# Nanobody recognition of a HicB-like antitoxin domain

A protein surface that mixes hydrophobic side chains with carboxylates poses a double problem. A binder has to cover the nonpolar parts closely enough to exclude water, yet leave each charged group either solvated or paired. The target here, a HicB-like antitoxin domain-containing protein from Cyanobacteriota, presented such a surface across a helix and the neighbouring strands and loops.

Target sequence: MKLHYTIVMQWSNEDRCYLVHLPDFPTQQFHTHGDTYEEALNNAQEVLELLLQEYQEEGKPLPQPKPLEHPLKLA

Starting nanobody (VHH, 119 residues): EVQLVESGGGVVQPGRSLRLSCAASGFPIRFHYISWVRQAPGKGLEWIGDIGLLGDTDYNPSLKSLVTISRDDSTNTLYLQMNSLRAEDTAIYYCAKIPLIDPSILTLWGKGTLVTVSS

This is the structural model for those sequences.
Amino acid sequence: MKLHYTIVMQWSNEDRCYLVHLPDFPTQQFHTHGDTYEEALNNAQEVLELLLQEYQEEGKPLPQPKPLEHPLKLA
Amino acid sequence: EVQLVESGGGVVQPGRSLRLSCAASGFPIRFHYISWVRQAPGKGLEWIGDIGLLGDTDYNPSLKSLVTISRDDSTNTLYLQMNSLRAEDTAIYYCAKIPLIDPSILTLWGKGTLVTVSS
């Protein structure tokens, strides 16, 4: 994988797991989950590959990643 | 090869129960929203329900009391449990994968399995 997509892992008290958000692919509220950071990251990488495969099969251009361009500012 | 295969259909008497299976290959079922849909003879498609990524289900309100959708990630298989079957439940039952890139279009369907409810 040559593009740098953002992966966000957020703990859900309701679901008792980490939900994985892929903000460069806003087609779903979250794209996968995991019980640990490692599991959630592994699942996220598998889902990214499935997403890329679907874009290729549909002949659609890949979304361009939107990396963070500014540092965190402390008050 | 990416594929969905339904099974478990057949002839069944009214009032009985039946469990259909949808075996997925070529992709992990746990990463997708998957639907059950049916088509009765001479009718359009009727949505039965979906199962989400966390195993959460959403059902057609008219069928909600009669059906249950479940998933077994270890066998990569989706199930449809149908209870108290009636003649109007006679249909071809399909499972369908909701695409990751455009959830408004169903792009992968099984061949279907026929359920006939008949005395």

All structures and binding effects described here, however plausible, were computed rather than measured. Residues are numbered sequentially along each chain, without an antibody numbering scheme.

At the start, all three binding loops met the target. In CDR1, Arg30 formed a salt bridge with target Glu46, Phe31 lay against the helix, and Tyr33 rested on target Gln28. Leu53 and Leu54 of CDR2 covered the region around target Phe30 and His33. In CDR3, Lys97 paired with target Glu54, while Leu100 and Ile101 followed the helix from Leu50 to Glu58. Each variant carried one mutation and was compared with the reference, the best design up to that point.

## F31M in CDR1

Replacing binder Phe31 with methionine was predicted to be harmless but no real gain, and the reference was kept. The phenyl ring had touched target Thr32, Asn43, Glu46, Val47 and Leu50. Methionine retained Asn43, Glu46 and Leu50, which suggested that a flexible nonpolar chain could cover enough of the helix to substitute for the ring.

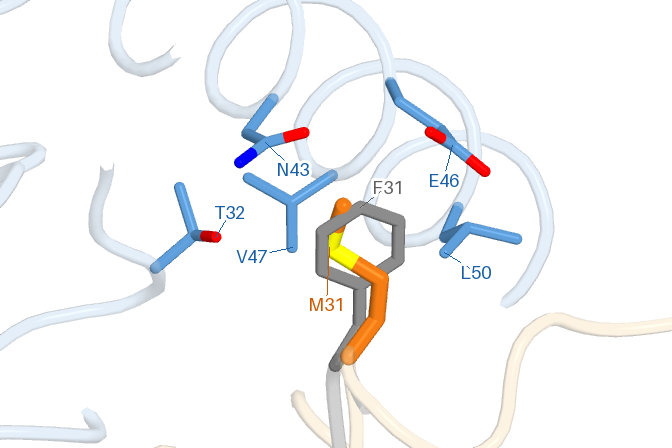
F31M beside target Thr32, Asn43, Glu46, Val47 and Leu50, with the old side chain gray, the new one orange and target residues blue. Dashes in these pictures mark polar contacts in a single prediction; a bond that most other predictions lack is treated as absent in the text.

## H32K in CDR1

With lysine in place of binder His32, the modelled interaction became much weaker. Histidine had only grazed target Leu50 and Glu54, and the variant could not be placed reliably on the target. Such light contacts did not explain so large a loss, but a nearby glutamate was evidently not enough to make a positive charge useful.

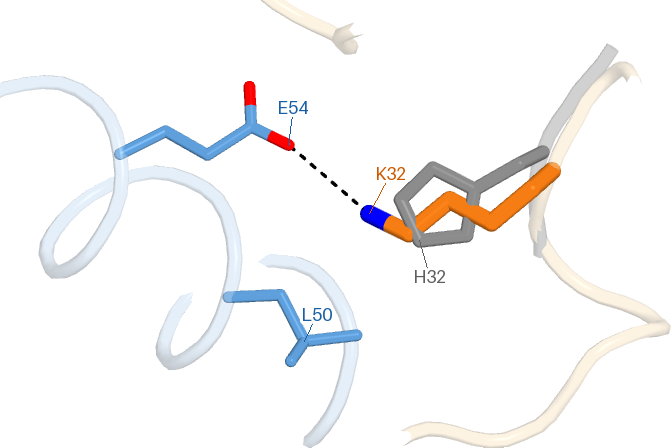
H32K with target Leu50 and Glu54.

## L54A in CDR2

Shortening binder Leu54 to alanine was predicted to destabilize the complex severely. Leucine had nestled among target Asp15, Leu19, Phe30 and His33, and no dependable binding geometry emerged without it. A methyl group probably could not reach far enough to cover this largely nonpolar patch.

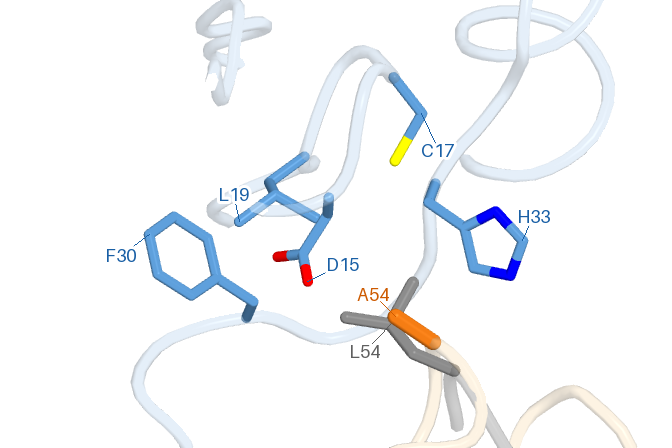
L54A with target Asp15, Cys17, Leu19, Phe30 and His33.

## F31R in CDR1

Arginine at binder position 31 was expected to hurt. The variant's orientation on the target was uncertain, so no new contacts could be assigned. Although target Glu46 lay close by, phenylalanine had also covered Val47 and Leu50. Given the tolerance for methionine, the likely difficulty was placing a strongly hydrated guanidinium group on that hydrophobic surface.

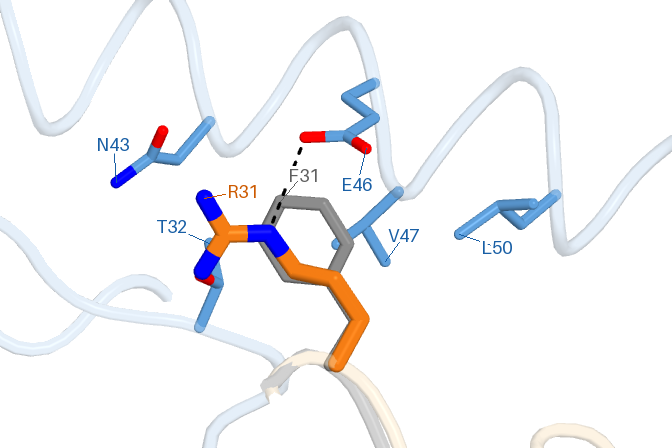
F31R with target Thr32, Asn43, Glu46, Val47 and Leu50.

## P28V in CDR1

The modelled interaction weakened when binder Pro28 became valine. Proline had made only marginal contact with target Leu50, and the variant had no well-defined bound arrangement. Because its ring restricts the backbone, proline may have helped to shape CDR1, although the contacts alone did not establish this.

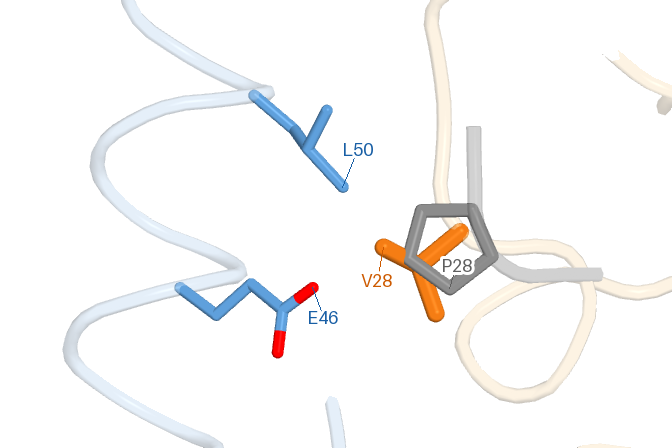
P28V with target Glu46 and Leu50.

## R30S in CDR1

Exchanging binder Arg30 for serine was predicted to be harmful. Arginine had formed the salt bridge to target Glu46, which a short, neutral side chain cannot reproduce. The variant gave no trustworthy model of the complex, consistent with this ion pair helping to position CDR1 on the helix.

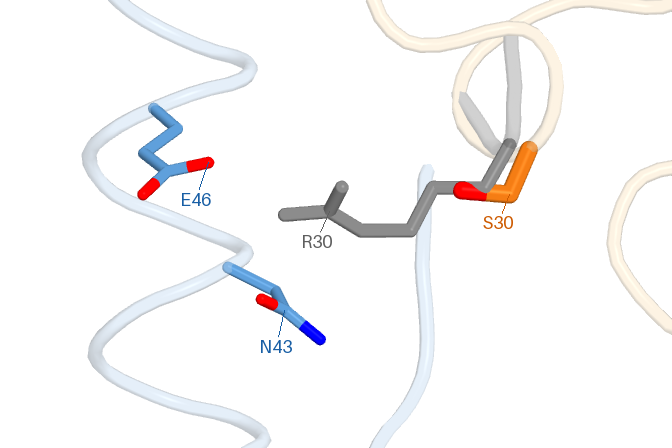
R30S with target Asn43 and Glu46.

## P99S in CDR3

Serine in place of binder Pro99 was predicted to stabilize the complex, and this variant became the reference. Proline had merely brushed target Gln28 and Glu54, whereas serine formed a hydrogen bond to Glu54. Its neighbours adjusted: binder Leu100 stopped packing against that glutamate, and Ile101 lost its backbone hydrogen bond to it. A small donor beside the carboxylate, perhaps aided by a freer backbone, appeared to outweigh those losses.

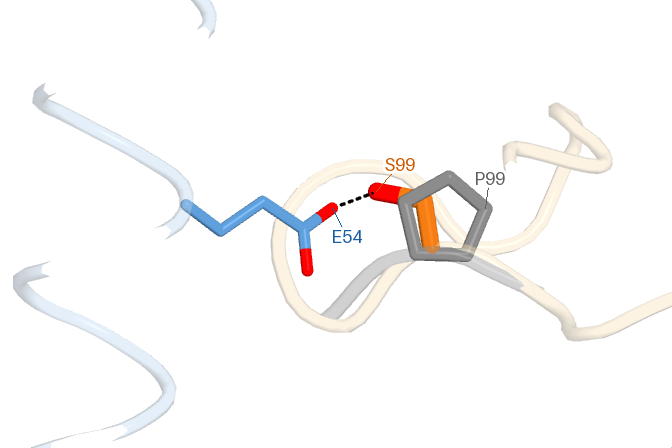
P99S with target Glu54.

## S99Y in CDR3

Changing the new Ser99 to tyrosine made the modelled interaction far weaker. Serine's hydrogen bond to target Glu54 gave way to a complex with no reliable geometry. Tyrosine also has a hydroxyl, but carries it beyond a rigid ring, probably too far out to serve the same purpose.

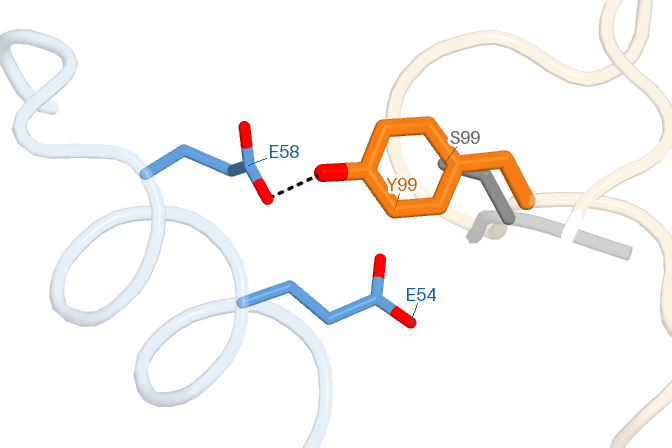
S99Y with target Glu54 and Glu58.

## L54G in the Ser99 background

Glycine at binder position 54 was expected to hurt badly. Of leucine's contacts with target Asp15, Leu19, Phe30 and His33, only a faint touch on His33 remained. Binder Leu53 also lost its backbone hydrogen bond to His33. As with alanine, the simplest reading was that the patch had been left uncovered, and glycine may also have loosened the loop.

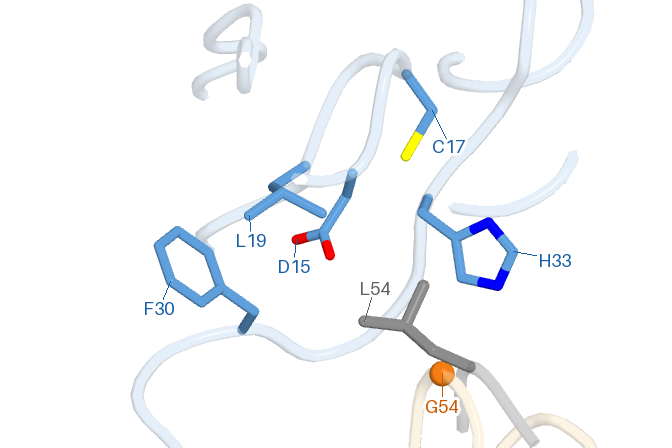
L54G with target Asp15, Cys17, Leu19, Phe30 and His33.

## I34M in CDR1

The mutation of binder Ile34 to methionine was predicted to be helpful and was carried forward with P99S. Neither side chain made a persistent contact with the target. Elsewhere, binder Tyr33 gained packing against target Gln28, a contact also seen in the starting design, and Leu53 lost its backbone hydrogen bond to target His33. The benefit was presumably indirect, perhaps arising from altered packing beneath CDR1.

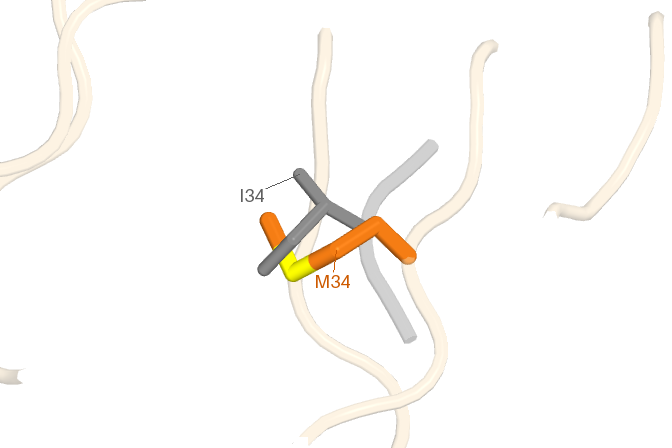
I34M, with no target residue near enough to be drawn.

## L100R in CDR3

Substituting arginine for binder Leu100 was predicted to destabilize the complex. The backbone hydrogen bonds to target Thr27 and Glu54 survived, as did contact with Leu51. Arginine added packing on Glu54 and hydrogen bonds to target His31, including its backbone, but gave up Leu50. Meanwhile, binder Leu53 regained its bond to target His33, and Ser99 switched from target Glu54 to Glu58. The added polar contacts apparently did not repay the lost hydrophobic cover and the cost of desolvating a charge.

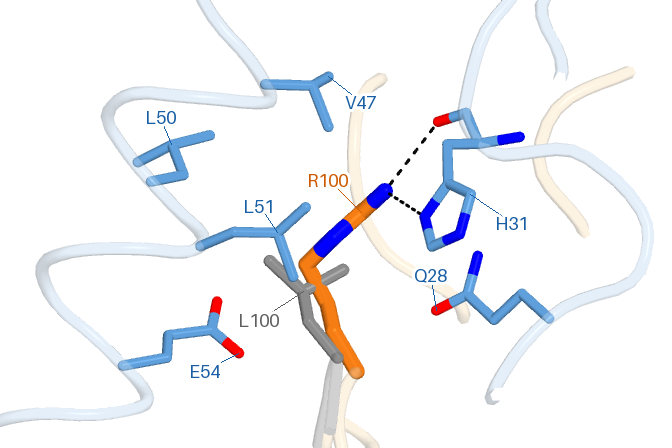
L100R with target Gln28, His31, Val47, Leu50, Leu51 and Glu54.

## L54G in the Met34 and Ser99 background

In the reference containing Met34, removing the Leu54 side chain greatly weakened the modelled interaction. Leucine had rested on target Asp15, Phe30 and His33, while glycine held no lasting contact. Binder Leu53 also came away from Phe30, suggesting that the two leucines worked as a pair.

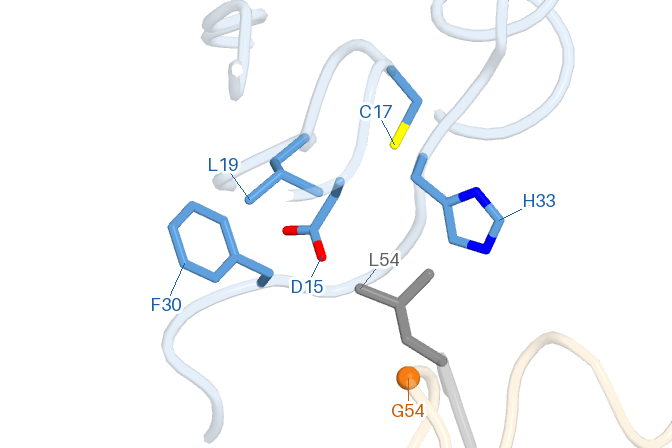
L54G with target Asp15, Cys17, Leu19, Phe30 and His33.

## S99R in CDR3

Arginine in place of binder Ser99 was predicted to be very harmful. It traded the hydrogen bond to target Glu54 for packing and a salt bridge with Glu58, which brought it near the positive charge of target Lys60. Binder Leu100 and Ile101 recovered their earlier contacts with Glu54. Repulsion may have offset the new ion pair, but the tyrosine result pointed to a broader cause, the loss of a small donor suited to Glu54.

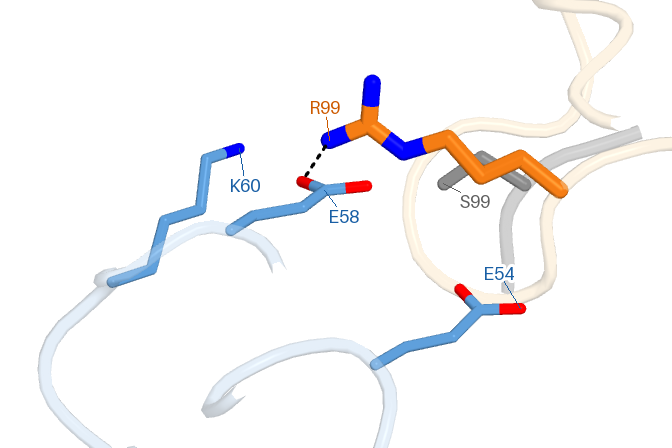
S99R with target Glu54, Glu58 and Lys60.

## S99H in CDR3

A large destabilization was predicted for histidine at binder position 99. It too left target Glu54 for Glu58, packing against it and forming a hydrogen bond. Binder Leu100 lost its backbone bond to Glu54, Ile101 its contact with Glu58, and Tyr33 its contact with target Gln28. The bulkier residue seemed to disturb the interface well beyond its own position.

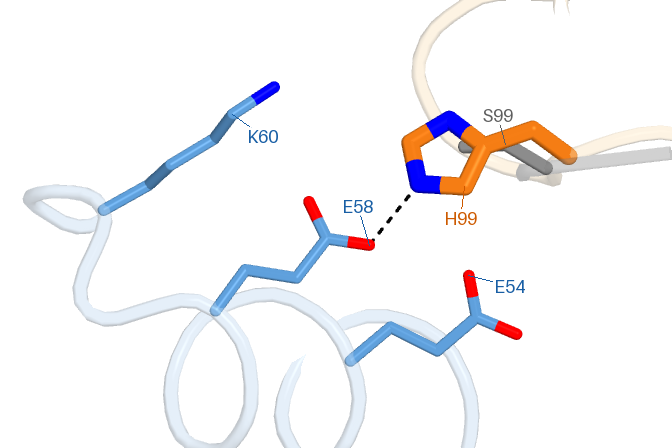
S99H with target Glu54, Glu58 and Lys60.

## L100F in CDR3

Enlarging binder Leu100 to phenylalanine was expected to hurt. The residue kept both backbone hydrogen bonds and extended its packing from target Leu50 and Leu51 to Val47 and Glu54. However, binder Phe31, Leu53 and Ile101 lost contact with target Thr32, His31 and Glu58, respectively. The ring may have acted as a wedge, gaining local contact at the expense of all three loops.

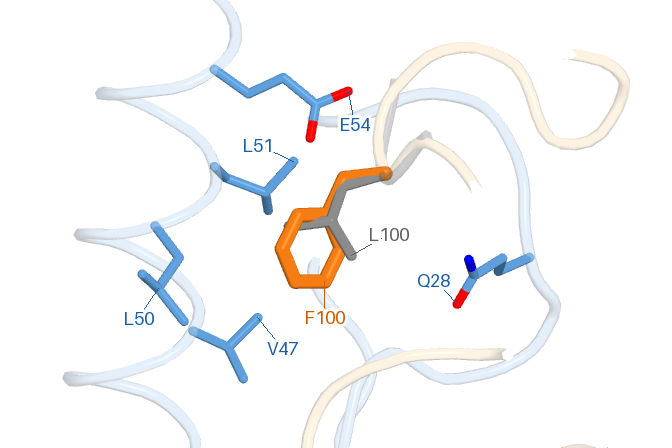
L100F with target Gln28, Val47, Leu50, Leu51 and Glu54.

## H32Y in CDR1

When binder His32 became tyrosine, the modelled interaction grew stronger, and the variant took over as the reference. Histidine had scarcely reached target Leu50, whereas tyrosine packed against it. Together with the lysine result, this suggested that the position favored a broad, neutral aromatic face against the helix.

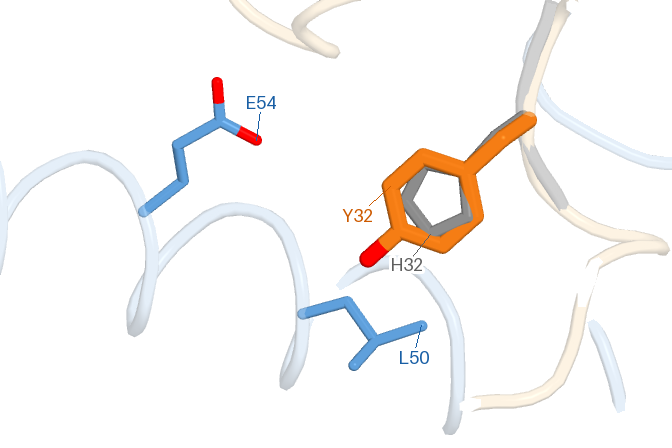
H32Y with target Leu50 and Glu54.

## L54G in the Tyr32, Met34 and Ser99 background

With Tyr32 present, glycine at binder position 54 was predicted to be harmful, though less severely than before. Contacts with target Asp15, Phe30 and His33 again disappeared, along with the packing of binder Leu53 on Phe30. Better contact through CDR1 may have cushioned the loss, but leucine was retained.

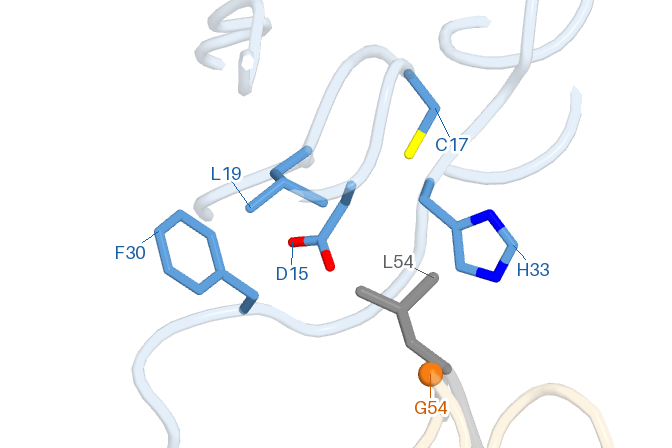
L54G with target Asp15, Cys17, Leu19, Phe30 and His33.

## The resulting complex

The best design of the series combined H32Y, I34M and P99S. Its predicted interaction was much stronger than that of the starting nanobody, and its interface was modelled with confidence.

Final sequence: EVQLVESGGGVVQPGRSLRLSCAASGFPIRFYYMSWVRQAPGKGLEWIGDIGLLGDTDYNPSLKSLVTISRDDSTNTLYLQMNSLRAEDTAIYYCAKISLIDPSILTLWGKGTLVTVSS

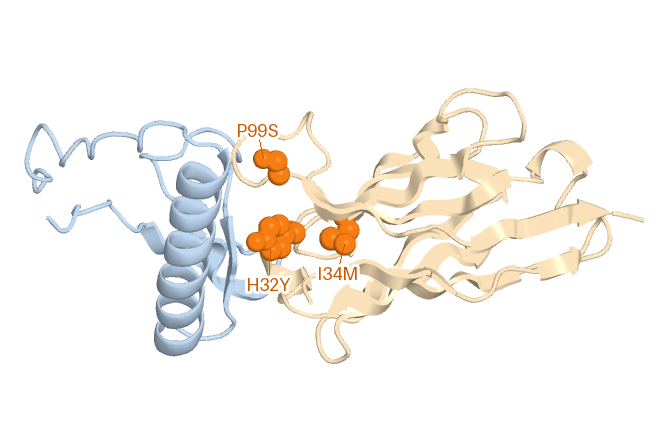
The whole final complex, with the target pale blue, the binder pale orange and the side chains that differ from the start shown as orange spheres.

## What this target asks of a binder

Along the target helix, the predictions favored fitted hydrophobic cover around Leu50. Binder position 31 accepted phenylalanine or methionine, position 32 did best with tyrosine, and position 100 preferred leucine to a larger ring. Ile101, which was never varied, continued the cover over target Glu54, Tyr55, Glu58 and Lys60. On the adjoining patch around target Phe30 and His33, binder Leu54 was favored beside Leu53 in every background examined.

The preferred polar contacts were specific: binder Arg30 paired with target Glu46, a small serine at position 99 bonded to Glu54, and the Leu100 backbone bonded to Thr27 and Glu54. Binder Pro28 and Met34 were favored despite little or no direct contact, possibly as supports for CDR1.

The predictions argued against positive charges at binder positions 31, 32 and 100, bulky residues at 99, and truncation at 30 or 54. Additional hydrogen bonds, ion pairs or packing brought no predicted benefit in the variants where a larger side chain displaced the contacts of its neighbours.